The binder covered a largely helical face of its target, a MarR family transcriptional regulator from a Candidatus Woesearchaeota archaeon. Hydrophobic side chains lay along this face, with polar loops and charged residues around them. The binder, a minibinder of 82 residues, laid two helices across it.

Target sequence: MNTSFVLKIIKLYSTDISLAFTILEISKKSRLSYNAAHRTVQALVKQGILSIKKIGPVSQVSLVKNPTSYSYLMLANADNARDNDSLVKKIEGIWERKEDKH

Starting binder sequence: MKEKIKKYFNQIKEGAEQFKQIKKYFKKVIKEALKAGDFEEAKEALELFKILKKEFKKLRNNWINQLLDAIIEYEEEEEEEE

Predicted structure:
């Protein structure tokens, strides 16, 4: 999963976390190809960071409200002067360690 | 319009609650790493938390400005309806 694509998509929710977008809208607003946006959204849904809700023939994509999703939102708000791939992996590892200890 | 103000207010409250949970988890991770003698892991967790805290403050400020803009817009609409 491309970390830059992940953060571009997550940033769309920074102004209003209740927003819902179609994949086409995500593609246009994040300046990703439709296929890149679709693959990245599907991966984020699998991780529980985004959710998809069908409204007729189209799917609406929303941010899941949990600490992991908000951590990504905070990273998406950062300047990209850091290795975001390493930071994303550390967040995933922190949440996995919490699950293992409980 | 009043619903917009309420939505942005709830957004700020939700963000603060989520950050409180993030802080709690990082404190636990750092404490456990120190207890295990893994000082490099504790340092890395602290540095990541500092990044998240800095960005949360920026997000919160943006959300507050959105709330203030919504309040001003609502008051202007009330004046026009008179």
């Amino acid at each position: 999963m491309n970390t830059s694509f992940v953060l571009k998509i997550i940033k769309l929710y920074s102004t209003d976390i209740s927003l819902a977008f179609t994949i086409l809208e995500i593609s246009k607003k994040s300046r990703l190809s439709y296929n890149a946006a679709h693959r990245t959204v599907q991966a984020l849904v699998k991780q529980g960071i985004l959710s998809i809700k069908k409204i007729g023939p189209v799917s609406q994509v929303s941010l899941v409200k949990n600490p992991t999703s908000y951590s990504y939102l905070m990273l998406a708000n950062a300047d990209n002067a850091r290795d975001n791939d390493s930071l994303v992996k550390k967040i995933e590892g922190i949440w996995e360690r919490k699950e293992d200890k409980h | 319009m009043k619903e917009k103000i309420k939505k942005y207010f709830n957004q700020i409250k939700e963000g603060a609650e989520q950050f409180k949970q993030i802080k709690k988890y990082f404190k636990k991770v750092i404490k456990e790493a120190l207890k295990a003698g893994d000082f490099e892991e504790a340092k890395e967790a602290l540095e990541l938390f500092k990044i998240l805290k800095k960005e949360f403050k920026k997000l919160r400020n943006n959300w507050i400005n959105q709330l203030l803009d919504a309040i001003i817009e609502y008051e202007e609409e009330e004046e026009e309806e008179e």

Nothing was tested at the bench: all structures and effects on binding were computed. Each trial mutated the incumbent, the best binder so far, and was compared with it.

## Trial 1: Glu14, Tyr25, Lys58

Let's talk about methionine in place of Glu14 and Lys58, and phenylalanine in place of Tyr25. The first two only grazed the target, while Tyr25 lay against its Pro67, Trp95 and Lys98, hydrogen-bonding to the last. The set was predicted to hurt binding. Phe25 kept the packing but lacked the hydroxyl for that bond, and neither methionine found a partner. The binder shifted and lost polar contacts with target residues 15 to 17, a plausible cost.

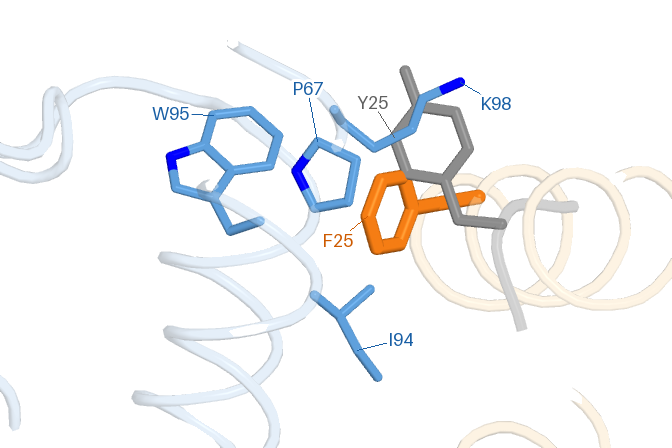
Phenylalanine in place of Tyr25 near target Pro67, Ile94, Trp95 and Lys98, with the old side chain gray, the new orange and the target's residues blue. The close-ups each come from a single predicted structure, whose polar contacts are dashed; a bond that most other predictions lack is treated as absent in the text.

## Trial 2: Val29, Asn62

Proline stood in place of Val29, which brushed target Ile94 and Arg97, and isoleucine in place of Asn62, which had no lasting contact. Were the binder to take on both, the predicted result would be little change. Ile62 reached target Thr15, but two hydrogen bonds to that residue's backbone disappeared, perhaps cancelling the gain.

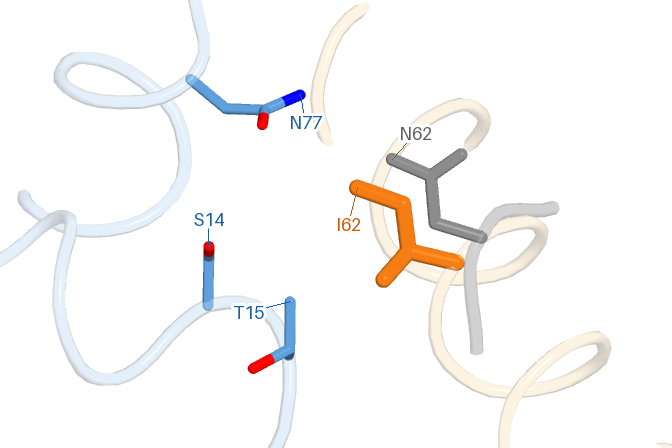
Isoleucine in place of Asn62 near target Ser14 and Thr15.

## Trial 3: Gly15, Tyr25

Glutamine in place of Gly15, which skimmed target Tyr70, and leucine in place of Tyr25, which met target Pro67, Trp95 and Lys98, greatly weakened predicted binding. Leu25 traded Pro67 for Ile94. Gln15 leaned on Tyr70 while the binder's Ile22 lost it, suggesting crowding where glycine had left room.

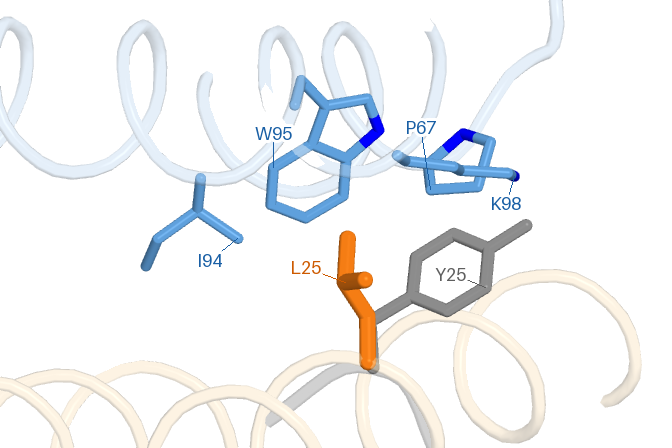
Leucine in place of Tyr25 near target Pro67, Ile94, Trp95 and Lys98.

## Trial 4: Leu48, Lys58

Consider tyrosine in place of both Leu48, which nestled against target Leu87, Lys90 and Ile91, and Lys58, at the edge of target Asn77. The pair was predicted to hurt binding badly. The complex could not be modelled reliably; a large ring may not have fitted the leucine's space.

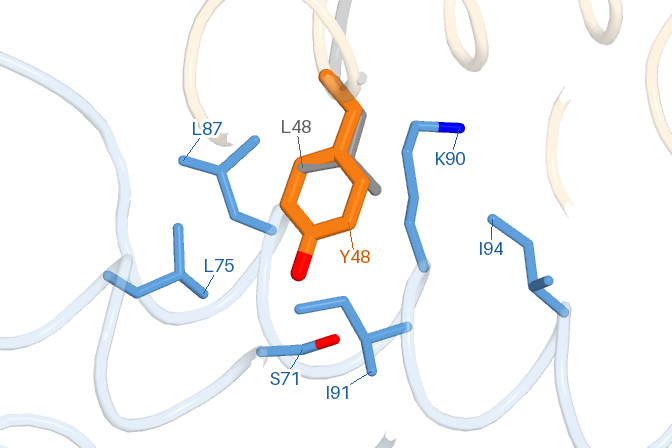
Tyrosine in place of Leu48, laid onto the earlier pose, near target Leu87, Lys90 and Ile91.

## Trial 5: Glu55, Leu59

Alanine stood in place of Glu55, which met target Met74, Asn77 and Ala78, and aspartate in place of Leu59, which covered target Leu73, Met74 and Asn77. With both, the expected result would be a large loss of binding. No trustworthy arrangement emerged, possibly because the pair removed packing and put a charge against hydrophobic side chains.

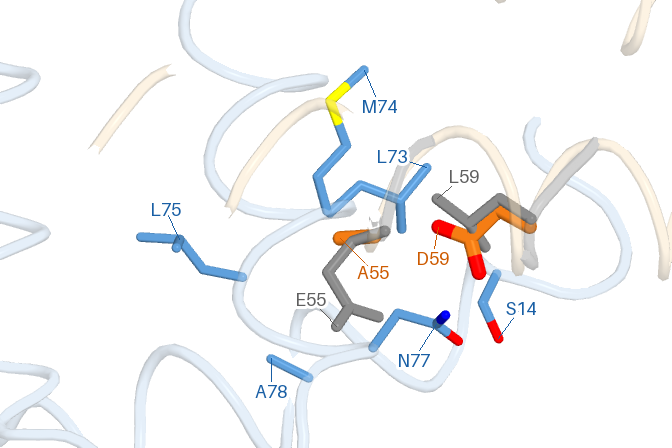
Aspartate in place of Leu59 and alanine in place of Glu55, laid onto the earlier pose, near target Leu73, Met74 and Asn77.

## Trial 6: Gln18, Glu41

Arginine in place of Gln18, which rested on target Asn66 and Tyr70, and aspartate in place of Glu41, which formed a salt bridge with target Arg97, sharply weakened predicted binding. Arg18 added a hydrogen bond to the target's Lys65 backbone, but the binder's Ile22 left Tyr70. The shorter Asp41 lost the bridge, which may have contributed.

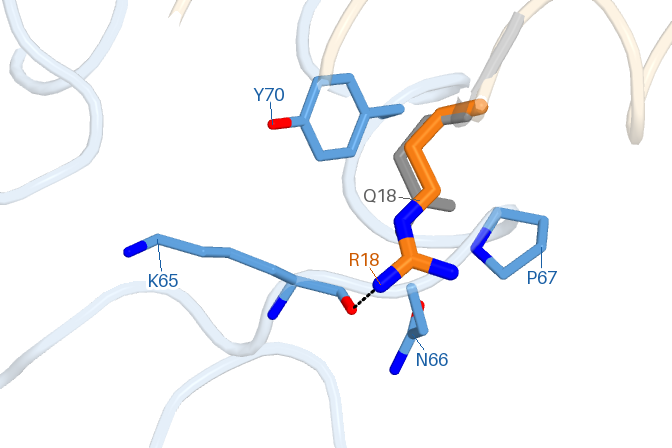
Arginine in place of Gln18 near target Lys65, Asn66 and Tyr70.

## Trial 7: Lys7, Tyr25, Asn62

Let's talk about histidine in place of Lys7, lysine in place of Tyr25 and methionine in place of Asn62. Lys7 paired with target Asp16, Tyr25 met target Pro67, Trp95 and Lys98, and Asn62 was free. The set was predicted to help binding and became the incumbent. On the target, His7 touched and hydrogen-bonded to Asp16, Lys25 lay along Ile94 and Trp95, and Met62 covered Ser14 and Thr15. Fuller coverage of that loop may have helped, though no mutation was tested alone.

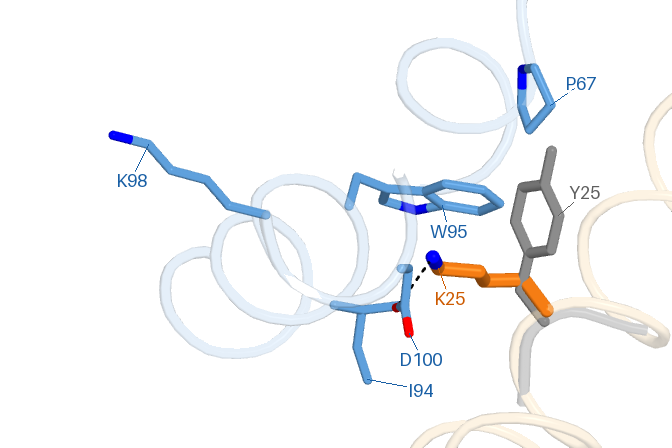
Lysine in place of Tyr25 near target Ile94 and Trp95.

## Trial 8: Gln18, Lys25, Glu55

Histidine stood in place of Gln18, arginine in place of Lys25 and glutamine in place of Glu55. The old residues touched the target around Tyr70, Trp95 and Asn77, respectively. Were the binder to adopt all three, predicted binding would hardly change. All kept their packing, probably the reason, although hydrogen bonds to target Lys65 and Asn77 vanished and one to the Ile94 backbone appeared.

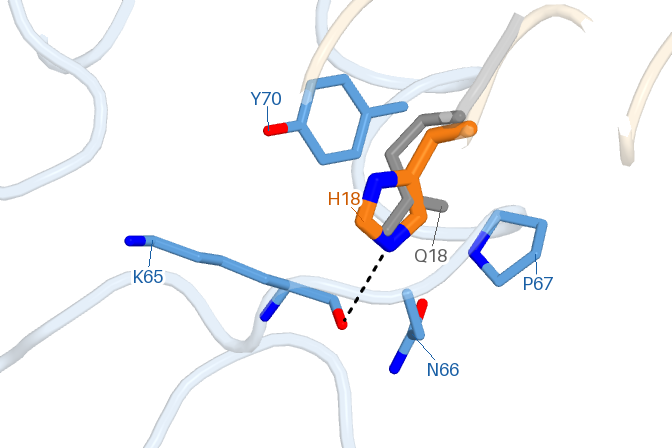
Histidine in place of Gln18 near target Lys65, Asn66, Pro67 and Tyr70.

## Trial 9: Val29, Glu32

Isoleucine in place of Val29, now touching target Ile94 and Arg97, and aspartate in place of Glu32, which had no regular partner, had little effect on predicted binding. Ile29 kept only Ile94 and Asp32 stayed free, as might be expected of conservative mutations at the rim.

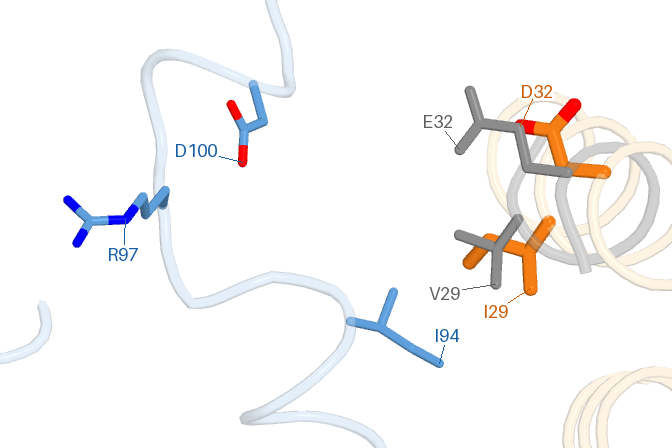
Isoleucine in place of Val29 and aspartate in place of Glu32 near target Ile94, Arg97 and Asp100.

## Trial 10: Gln11, Glu55

Take arginine in place of Gln11, which hydrogen-bonded to the backbone of target Thr15 and Ile17, and valine in place of Glu55, which bonded to target Asn77. They were predicted to hurt binding. Arg11 kept only the Thr15 bond, presumably lacking glutamine's ability to both donate and accept. Val55 still packed, but valine suits helices poorly, and nearby contacts with target Ser71 and Leu87 disappeared.

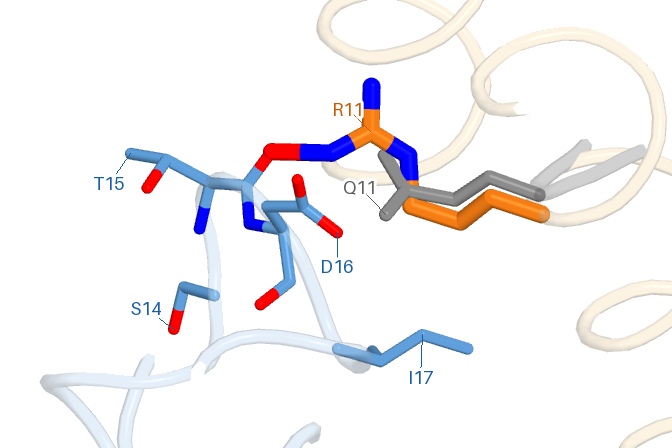
Arginine in place of Gln11 near target Thr15, Asp16 and Ile17.

## Trial 11: Gln18, Lys25, Leu48

Aspartate stood in place of Gln18, tyrosine in place of Lys25 and valine in place of Leu48. The old residues met the target around Tyr70, Trp95 and Ile91, respectively. With these mutations, the predicted result would be a severe loss of binding. No dependable complex was obtained. Since the starting binder had accommodated Tyr25, the two shortened side chains were likelier causes.

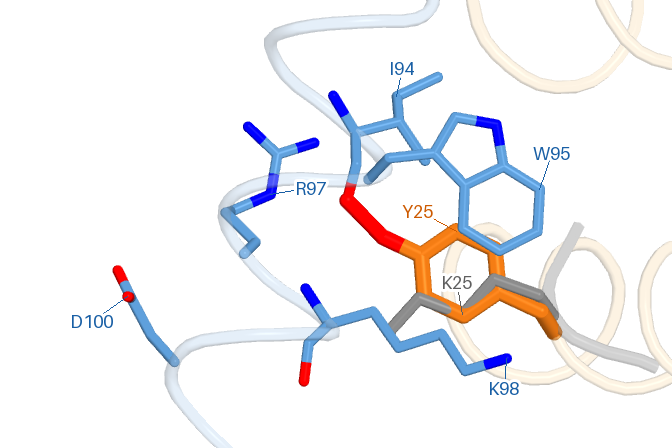
Tyrosine in place of Lys25 near target Ile94, Trp95 and Lys98.

## Trial 12: Gly15, Phe56

Aspartate in place of Gly15, beside target Tyr70, and methionine in place of Phe56, which pressed on target Met74, weakened predicted binding. Asp15 met Tyr70 and Met56 retained Met74, but the binder's Gln11 lost its bond to target Thr15. As in trial 3, a side chain at position 15 may have nudged the first helix.

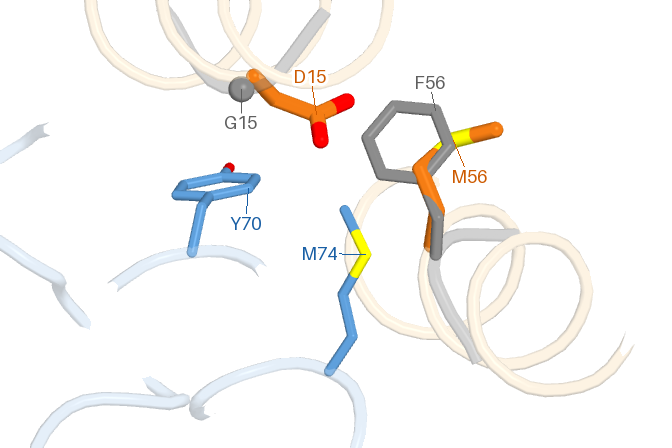
Aspartate in place of Gly15 and methionine in place of Phe56 near target Tyr70 and Met74.

## Trial 13: Gln11, Glu32

Let's talk about serine in place of Gln11, which held the backbone of target Thr15 and Ile17, and histidine in place of the unpartnered Glu32. They were predicted to hurt binding greatly. His32 stayed free. Ser11 bonded to target Asp16 instead, probably too short for the backbone, and the binder's Met62 and Gln66 lost contacts with Thr15.

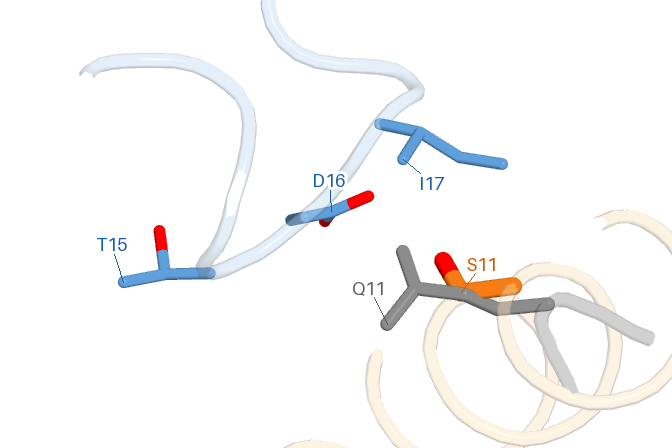
Serine in place of Gln11 near target Thr15, Asp16 and Ile17.

## Trial 14: Lys25, Glu55, Leu59

Tyrosine stood in place of Lys25, methionine in place of Glu55 and isoleucine in place of Leu59. Lys25 touched target Ile94 and Trp95; the others shared target Met74 and Asn77. Were the binder to take on the set, the expected result would be a loss of binding. All kept their packing, and Tyr25 added backbone hydrogen bonds, while the bond to Asn77 and some rim contacts went. These contacts did not clearly explain the loss.

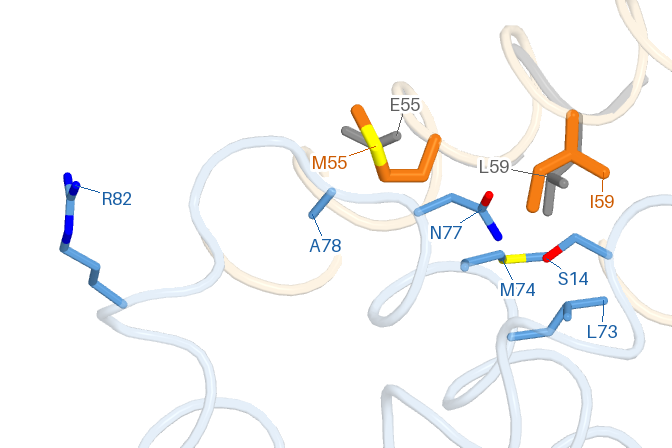
Isoleucine in place of Leu59 and methionine in place of Glu55 near target Leu73, Met74, Asn77 and Ala78.

## Trial 15: Ala45, Ile51

Leucine in place of both Ala45, which made no consistent contact, and Ile51, which touched target Leu87, improved predicted binding, and the pair joined the incumbent. Leu45 reached target Lys90 and Ile94, Leu51 moved to target Arg82, and the binder's Glu41 paired with Lys90. Added hydrophobic coverage was a likely reason, though the two contributions could not be separated.

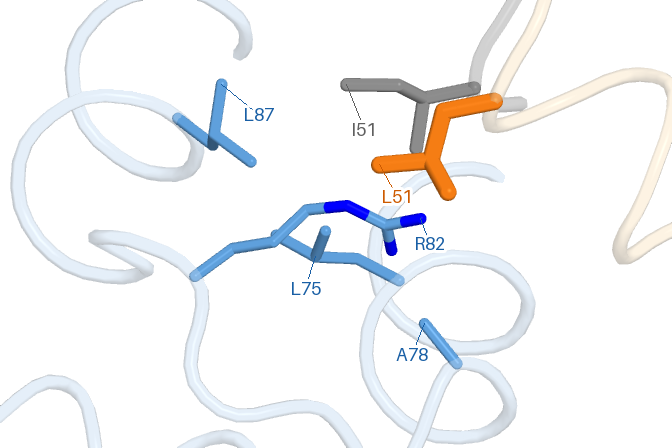
Leucine in place of Ile51 near target Arg82 and Leu87.

## Trial 16: Met1, Glu55

Consider serine in place of Met1, which was clear of the target, and glutamine in place of Glu55, which bonded to target Asn77. Predicted binding was essentially unchanged. Ser1 stayed free, and Gln55 lost the bond but still lay on target Met74, Asn77 and Ala78, suggesting that shape mattered more than charge here.

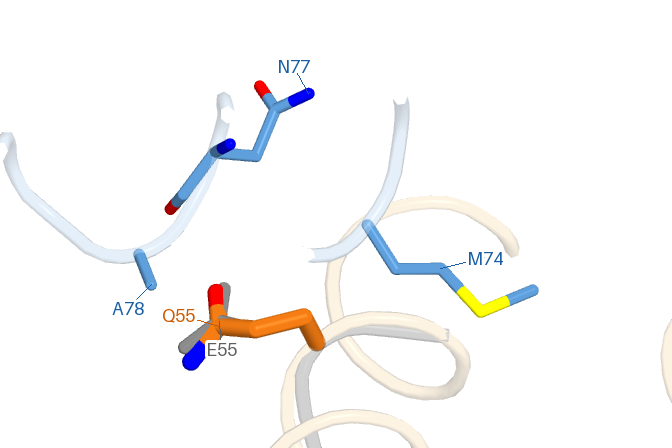
Glutamine in place of Glu55 near target Met74, Asn77 and Ala78.

## Trial 17: Tyr8, Val29, Glu55

Arginine stood in place of the unengaged Tyr8, lysine in place of Val29, which brushed target Ile94 and Arg97, and glutamine in place of Glu55, which bonded to target Asn77. With all three, the predicted result would be little change. Lys29 touched Ile94 and Gln55 packed as before. Arg8 paired with target Asp16 and bonded to the Thr15 backbone, but the binder's Gln11 lost its bond there, perhaps an even trade.

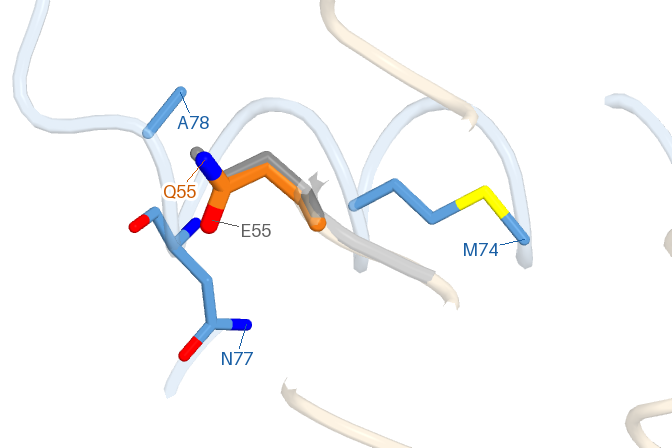
Glutamine in place of Glu55 beside target Met74, Asn77 and Ala78.

## What the predictions favored

The best design came from trial 15. It carried His7, Lys25, Leu45, Leu51 and Met62, and was predicted to bind better than the starting binder, with a confidently modelled interface.

Final binder sequence: MKEKIKHYFNQIKEGAEQFKQIKKKFKKVIKEALKAGDFEEAKELLELFKLLKKEFKKLRNMWINQLLDAIIEYEEEEEEEE

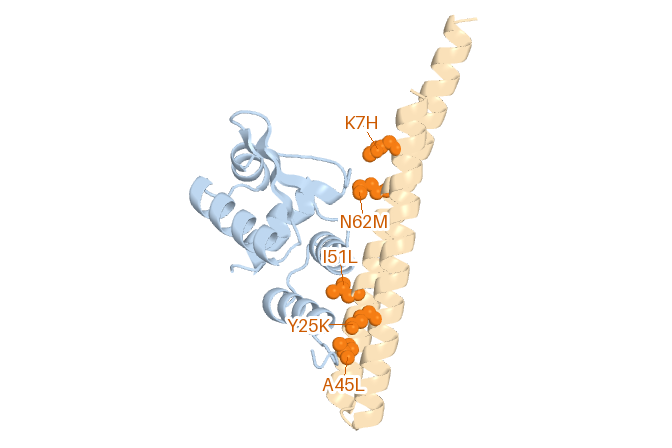
The final complex, with the target pale blue, the binder pale orange and side chains that differ from the start as orange spheres.

The predictions favored a hydrophobic center, with binder Phe19, Ile22, Leu52, Phe56 and Leu59 around target Met74, and Leu45 and Leu48 beside target Lys90. At the target's loop, they favored binder Gln11 bonding to the backbone, with His7 and Met62 alongside. Binder position 25 accepted lysine or arginine along target Ile94 and Trp95, position 55 accepted glutamate or glutamine, and position 29 was permissive.

Because mutations came in groups, the cautions were inferences. On the binder, the predictions argued against replacing Gln11, adding a side chain at Gly15, resizing Leu48, shortening Glu41 or putting a charge at position 59.